The surface this nanobody covers on a CheW-like domain-containing protein from Betaproteobacteria is built from short helices and loops. It includes a cluster of leucines and tyrosines, a loop carrying aspartates, and the end of the chain. Every statement about binding here rests on computed structures and comparisons, with nothing measured at the bench.

Target sequence: MTPRDSSIESMMGAIDAGAEQAQALLLEYRRGHHVALPPHTVQDHLALTGLLDAPDAPYYCVGNMVWQGETLPVWDLNALLRAYADVKAPAASHVLVIAYQAVPGASLQYHALCAPAELPDIMVSDDMQCALPADSDLWPLIAISCFSHEGRAVPVLDTARLCLLRDA

Starting nanobody (VHH): QVQLQESGGGLVQAGGSLRLSCAASGNTSSIDIMGWYRQAPGKEREFVAGIYGGGTYYADSVKGRFTISRDNAKNTVYLQMNSLKPEDTAVYYCAALKLRPLKRYWGQGTQVTVSS

The two are predicted to dock like this:
Amino acid sequence: MTPRDSSIESMMGAIDAGAEQAQALLLEYRRGHHVALPPHTVQDHLALTGLLDAPDAPYYCVGNMVWQGETLPVWDLNALLRAYADVKAPAASHVLVIAYQAVPGASLQYHALCAPAELPDIMVSDDMQCALPADSDLWPLIAISCFSHEGRAVPVLDTARLCLLRDA
Amino acid sequence: QVQLQESGGGLVQAGGSLRLSCAASGNTSSIDIMGWYRQAPGKEREFVAGIYGGGTYYADSVKGRFTISRDNAKNTVYLQMNSLKPEDTAVYYCAALKLRPLKRYWGQGTQVTVSS
Repeated sequence: MTPRDSSIESMMGAIDAGAEQAQALLLEYRRGHHVALPPHTVQDHLALTGLLDAPDAPYYCVGNMVWQGETLPVWDLNALLRAYADVKAPAASHVLVIAYQAVPGASLQYHALCAPAELPDIMVSDDMQCALPADSDLWPLIAISCFSHEGRAVPVLDTARLCLLRDA
Repeated sequence: QVQLQESGGGLVQAGGSLRLSCAASGNTSSIDIMGWYRQAPGKEREFVAGIYGGGTYYADSVKGRFTISRDNAKNTVYLQMNSLKPEDTAVYYCAALKLRPLKRYWGQGTQVTVSS
């Protein structure tokens, strides 16, 4: 079974499973721009209260944090998506801890993303489906689908595809 | 470590065609993705087209008019640009992306000017 067939497909896979709507959590990564996450991939949403230095980390990594005894990298998704800019990420007020599997059936691994204080949820249905935004070459690699919400495209992240970019 | 050299830009009338080329040199064995971005004066750089293994992806504004292709033997990507519009006027940048770890390389850009 591929990562697309895992818990993320369950949110969007309601298309074939008889459910016409699924819940999605909205992560604003840039003013007015959101991605969606299946709720079960979100493990925690915390105030950002201390970053550990992350030498040798890529430009989109703002540092490390300790979560439940584990050290997690913290990524700014806006910085990752705009990859051509030599721009330090702005300070985030919160972090979102997400789960992924490196391969189907593997144990859960965790990662952190810069996040705002608000993490609204919405119901998504098949008739909202739209094309991915055309502002990054990464969307086809890290998104499983996309829906329109309030006049903007909202990609649904594949947490495994996203988080595995960290491996050298 | 990776150098990218664009060519094929120029002045063309609306409705015309151009073919851009981007040759990659240096440590090219681990390039996963090649593609094109563009930047009009006073605007942010925007994605145009990319090629991933055998797959392609296009910005909505260029779908059906532009075609990206790759010659692996020459480490070269091409952007065939048909039915050009004044709105396509920009500096076009070649990009190469290594995924592990994620790193992008950019060319110096080539000017495309589409006149009415």

Numbering runs sequentially along each chain and follows no antibody scheme. In the starting model, CDR3 reaches the target's Tyr60, Leu80, Ala83, Asp137, Leu138, Leu141 and terminal Asp167 and Ala168. CDR2 lies along the target's Pro133 to Pro140 stretch, while framework residues meet its Arg82, Tyr84 and Asp137. Substitutions are always in the binder, and each variant is made from and compared with the current lead, initially the starting design.

The L97K+R100H+R104W variant's predicted engagement with the target fades sharply. No reliable pose emerges, so only the old contacts can be read. Binder Leu97 grazes target Asp137 and Leu138, Arg100 rests against the target's last two residues, and Arg104 touches target Ala83 and forms a salt bridge with Asp137. Losing that charge pair is a plausible cost, but the three changes cannot be separated. The starting design stays.

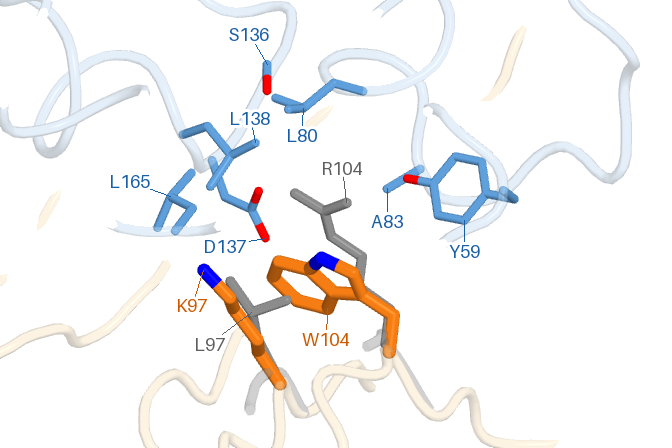
R104W and L97K are overlaid on the earlier pose near target Ala83, Asp137 and Leu138, with old side chains gray, new ones orange and target residues blue. The close-ups each come from a single predicted structure, whose polar contacts are dashed; only those that persist from model to model count as bonds in the text.

Y52N+L97Y+P101M, spanning CDR2 and CDR3, is predicted to strongly disfavor binding. The variant cannot be placed with confidence and is dropped. In the lead, binder Tyr52 lies against target Pro140 and hydrogen-bonds to the Asp137 backbone, while binder Pro101 meets target Ala168. Asparagine may be too short to replace the ring, tyrosine may crowd position 97, and methionine may loosen the loop.

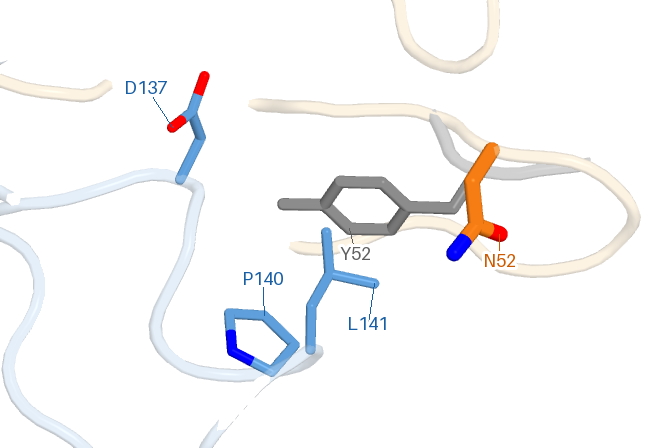
Y52N is overlaid on the earlier pose beside target Asp137, Pro140 and Leu141.

The I33S+R100G+L102F variant should bind more avidly than the current lead, according to the model. Binder Phe102 keeps leucine's contacts with target Tyr60, Leu80 and Leu138, and adds Leu165 through both packing and a backbone-to-backbone hydrogen bond. Ser33 gives up target Leu141, and Gly100 only brushes the target's tail. Elsewhere, binder Phe47 gains target Asp135 and Leu97 settles against Asp137, while Tyr57 loses a hydrogen bond to target Pro133. Fuller use of the hydrophobic cluster may outweigh the losses, though no single change can take the credit. All three are carried forward.

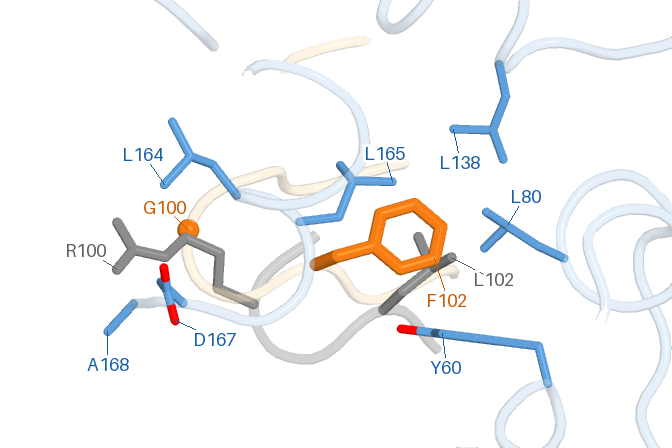
L102F and R100G are shown with target Tyr60, Leu80, Leu138, Leu165, Asp167 and Ala168.

With Y58L, the prediction is better binding. This CDR2 position hardly reaches target Ala134 with either side chain, so its own contacts do not explain the gain. Binder Leu97 now packs against target Leu138, and Glu44 loses its salt bridge to target Arg30, which suggests an indirect adjustment of the fit. This variant becomes the current lead.

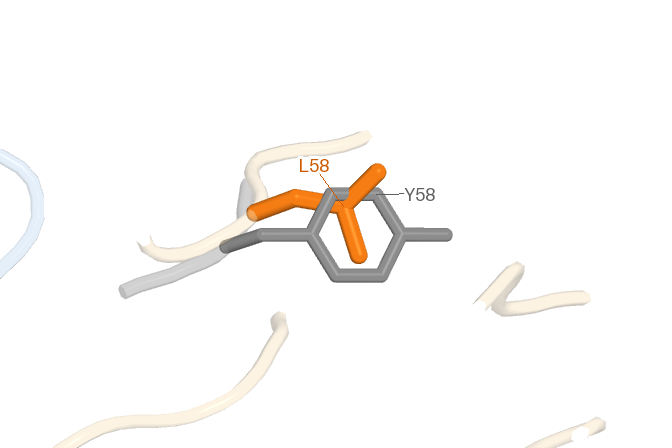
Y58L is shown with no target residue close enough to be drawn.

The L97D variant's engagement with the target likely fades steeply. The model finds no dependable pose, and Leu97 stays. That leucine sits against target Asp137 and Leu138, so aspartate would put a negative charge beside another one while removing a nonpolar contact. Both effects could plausibly contribute.

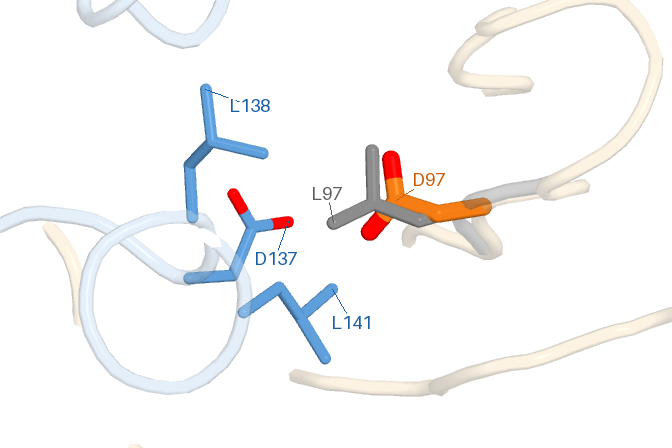
L97D is overlaid on the earlier pose next to target Asp137, Leu138 and Leu141.

L97W+L99I+F102G within CDR3 disfavors binding in the model, and the pose shifts. Gly102 holds none of phenylalanine's hydrophobic contacts, Ile99 moves from target Leu141 and Leu165 to Asp137, and Trp97 trades its packing for a hydrogen bond to Asp137. Binder Tyr52 and Gly100 gain hydrogen bonds, but Tyr37 loses its hold on target Asp137. The new polar contacts apparently do not repay the lost packing, and the lead is unchanged.

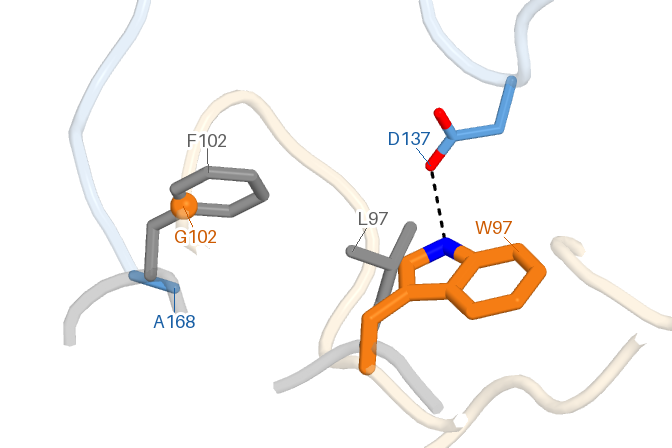
F102G and L97W are shown near target Asp137 and Ala168, with the old binder laid onto the new pose.

The R104M variant is expected to bind far less avidly than the current lead. It yields no trustworthy pose and is set aside. Methionine resembles arginine's long nonpolar stem and could in principle still meet target Ala83, but it cannot form the salt bridge with Asp137. As the only substitution, it points to arginine's charged tip as important.

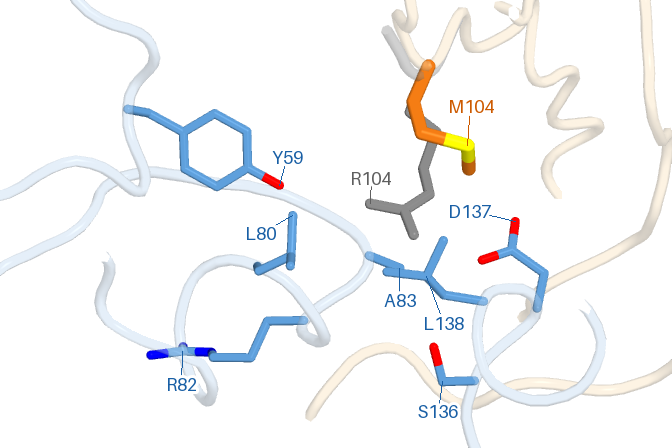
R104M is overlaid on the earlier pose among target Tyr59, Ala83, Asp137 and Leu138.

For S33Y+L99I+R104E, predicted binding is much worse. No pose is convincing, and the lead stands. Glutamate reverses the binder's charge opposite target Asp137, probably replacing attraction with repulsion. Tyr33 also adds bulk where serine only skims that aspartate, and Ile99 reshapes a contact with target Leu141 and Leu165, so the blame may be shared.

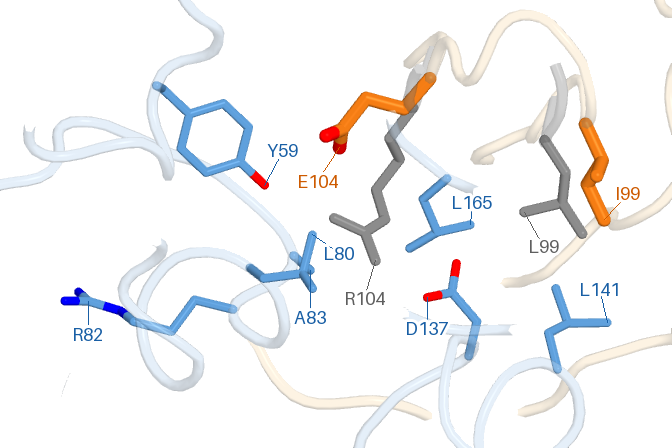
R104E and L99I are overlaid on the earlier pose with target Ala83, Asp137, Leu141 and Leu165.

The F102Y variant's engagement with the target likely weakens. Tyr102 touches target Tyr60, Leu80 and Leu165 and makes a backbone hydrogen bond to Leu165, but it lets go of Leu138. Binder Leu97 also loses target Leu138, and Trp106 loses target Ala83. The added hydroxyl seems to suit this largely nonpolar site poorly, disturbing the packing nearby. Phenylalanine is kept.

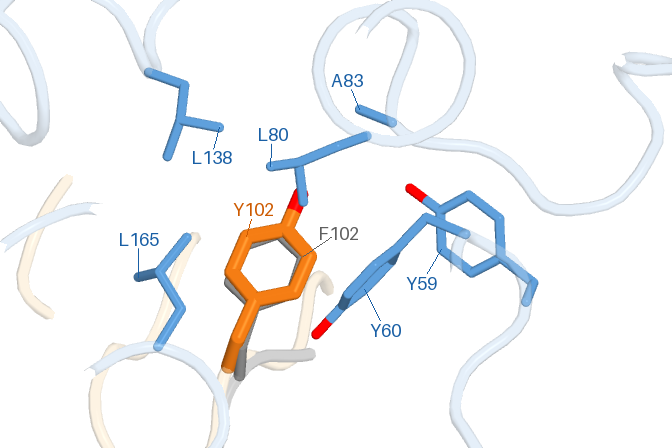
F102Y is shown amid target Tyr60, Leu80, Leu138 and Leu165.

L58Y+L99R+F102I is computed to disfavor binding heavily. With no credible pose, the variant goes no further. It undoes the helpful change at position 58, puts a charge where binder Leu99 meets target Leu141 and Leu165, and swaps the ring at 102 for a shorter, beta-branched side chain. Arginine beside two leucines looks costly, but it is not tested alone.

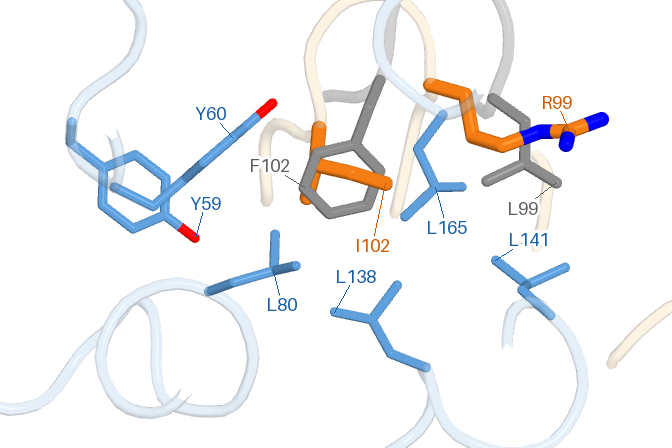
F102I and L99R are shown with target Tyr60, Leu80, Leu138, Leu141 and Leu165.

The S33H+F102M+R104V variant should, by prediction, bind much less avidly than the current lead. Its placement is uncertain, and it is discarded. Valine cannot reproduce arginine's salt bridge to target Asp137, which could account for the drop by itself. The result therefore says little about histidine at 33 or methionine in the hydrophobic site at 102.

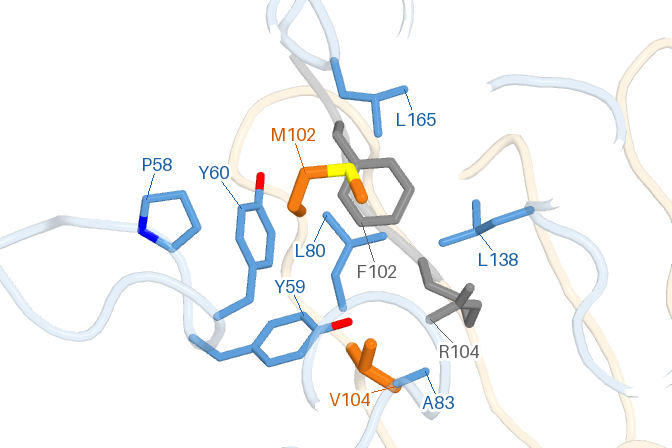
F102M and R104V are shown near target Tyr59, Tyr60, Leu80, Ala83 and Leu138.

With S33R+G100S+R104S, binding is expected to be far worse. Again no pose is well supported, and the lead holds. Binder Ser33 and Gly100 have only glancing contacts to lose, with target Asp137 and Asp167 respectively, whereas serine at 104 lacks both arginine's reach and its charge. A new arginine at 33 does not appear to compensate.

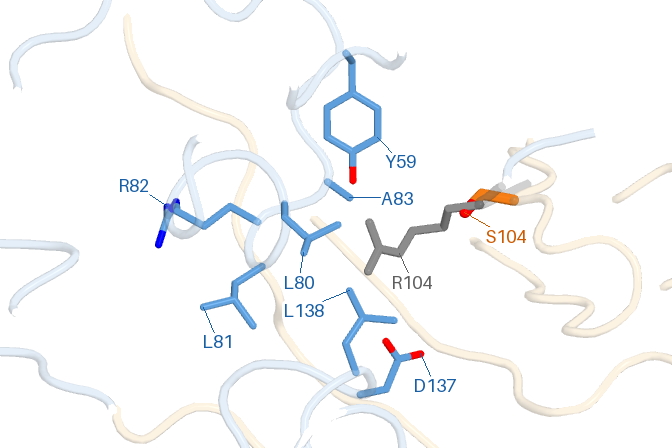
R104S is shown with target Leu80, Ala83, Asp137 and Leu138.

The A95N+L99M+R104M variant's modelled engagement with the target falls off sharply. Here the new contacts can be read. Asn95 hydrogen-bonds to target Asp137, which alanine only grazes, and Met99 keeps target Leu141 but loses Leu165. Met104 lies against target Tyr59, Ala83 and Leu138, without the salt bridge. A neutral hydrogen bond and extra packing seem a poor exchange for the charge pair, and nothing is carried forward.

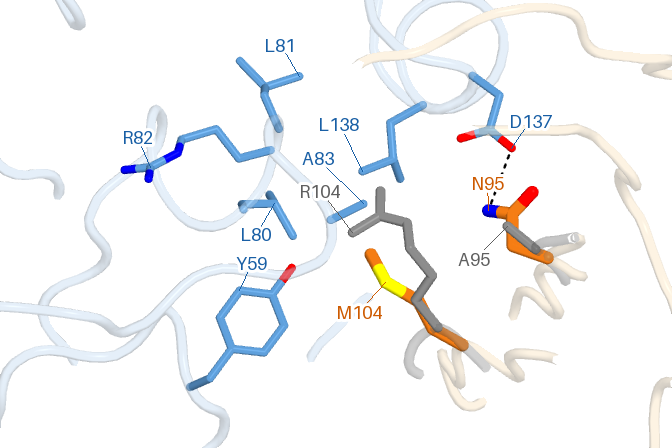
R104M and A95N are shown beside target Tyr59, Ala83, Asp137 and Leu138.

Y57H+L97F+F102R, across CDR2 and CDR3, strongly disfavors predicted binding. The model settles on no firm pose, so the lead remains. In that lead, binder Tyr57 hydrogen-bonds to the target backbone from Leu132 to Ala134 and touches Pro140, contacts that histidine may not match. Phe97 adds bulk beside target Asp137 and Leu138, and Arg102 brings charge to the hydrophobic cluster. Any of these could be responsible.

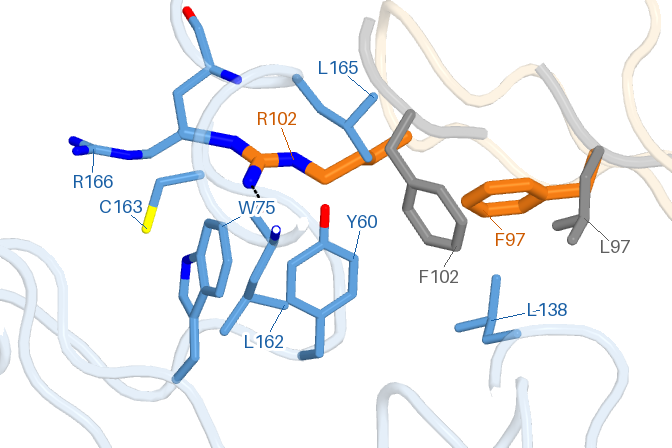
F102R and L97F are shown with target Tyr60, Trp75, Leu138 and Leu165.

The A95R+P101N+R104N variant is predicted to bind far less avidly than the current lead. It has no reliable pose and is not kept. Asn104 cannot form a salt bridge with target Asp137, and an arginine at nearby binder position 95 offers no evident rescue. Replacing Pro101, which rests on target Ala168, may also make CDR3 more flexible.

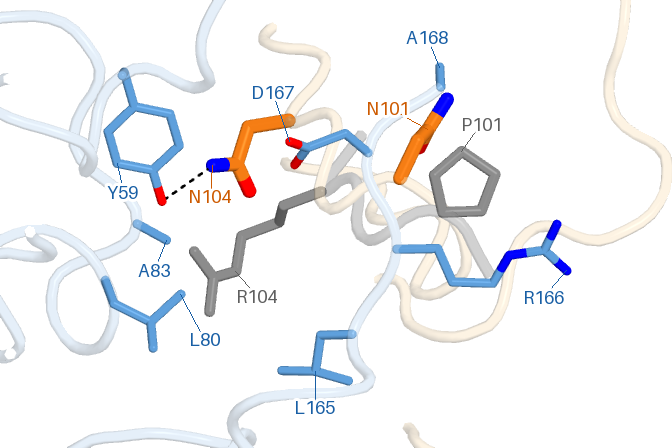
R104N and P101N are shown with target Tyr59, Ala83, Leu165 and Ala168.

For R104L, the computed verdict is much worse binding. The pose is unresolved, and arginine stays. Leucine might cover target Ala83 but offers nothing to the carboxylate of Asp137. Together with R104M, this single substitution suggests that hydrophobic bulk cannot stand in for the salt bridge.

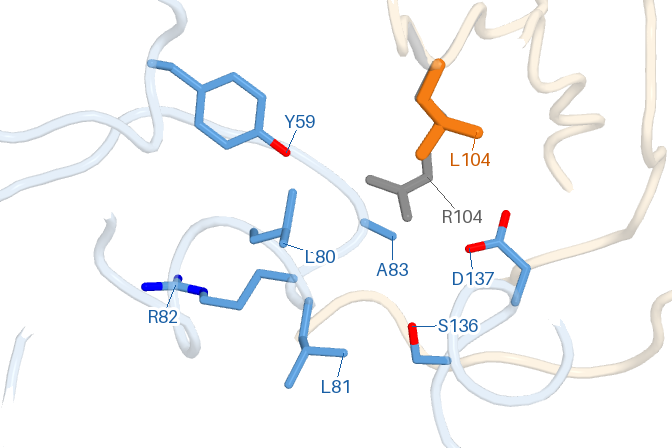
R104L is overlaid on the earlier pose near target Leu80, Ala83 and Asp137.

The Y57Q+L99I+F102L variant's engagement with the target likely intensifies. Gln57 retains only the hydrogen bond to the target's Pro133 backbone, and Ile99 keeps target Leu165 but leaves Leu141. Leu102 touches target Tyr60, Leu138 and Leu165, with a backbone hydrogen bond to Leu165, but loses Leu80. These thinner contacts do not explain the gain, and no substitution is isolated. L99I also appears in two poorer variants, so its company probably matters. All three changes are kept.

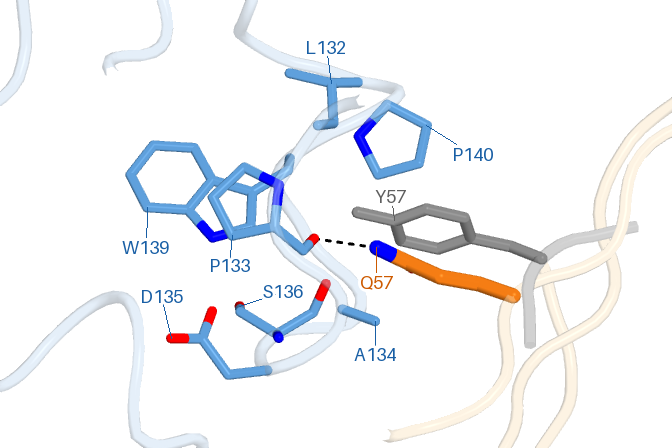
Y57Q is shown beside target Leu132, Pro133, Ala134 and Pro140.

This variant is the best design overall, predicted to bind far better than the start, with moderate confidence in its modelled interface. It carries I33S+Y57Q+Y58L+L99I+R100G, and position 102 is leucine once more.

Final sequence: QVQLQESGGGLVQAGGSLRLSCAASGNTSSIDSMGWYRQAPGKEREFVAGIYGGGTQLADSVKGRFTISRDNAKNTVYLQMNSLKPEDTAVYYCAALKIGPLKRYWGQGTQVTVSS

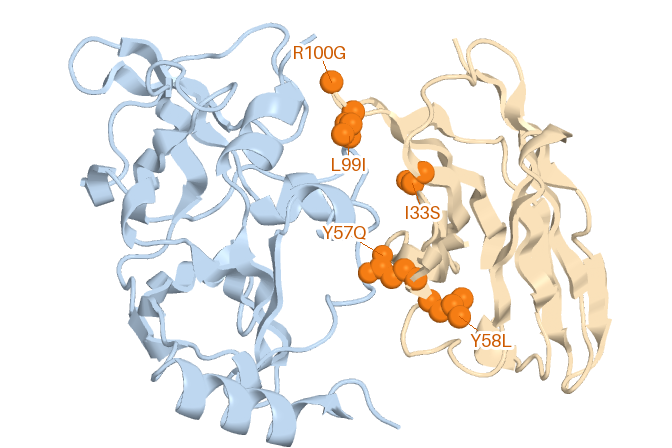
The final complex is shown with the target pale blue, the binder pale orange and the side chains that differ from the start as orange spheres.

The predictions favor a binder that surrounds target Asp137 and covers the leucines beside it. Binder Arg104 supplies the salt bridge, supported by a hydrogen bond from Tyr37 and packing from Phe47. Every variant that replaces Arg104 fares far worse, including the two that change nothing else. Leucine is favored at 97, against target Asp137, Leu138 and Leu141. Position 102 suits leucine or phenylalanine, facing target Tyr60, Leu138 and Leu165, and position 99 suits leucine or isoleucine beside Leu165.

Around this core, the best model keeps binder Tyr52 on target Pro140, Gln57 bonded to the Pro133 backbone, Pro101 on Ala168 and Glu44 paired with Arg82, though none is tested alone. Small residues are tolerated at binder positions 33 and 100, and leucine is preferred to tyrosine at 58. The predictions argue most clearly against removing Arg104, placing aspartate at 97 or adding a hydroxyl to the ring at 102. On weaker evidence from combined substitutions, they also disfavor aromatic bulk at 97, arginine at 99 or 102, and glycine at 102.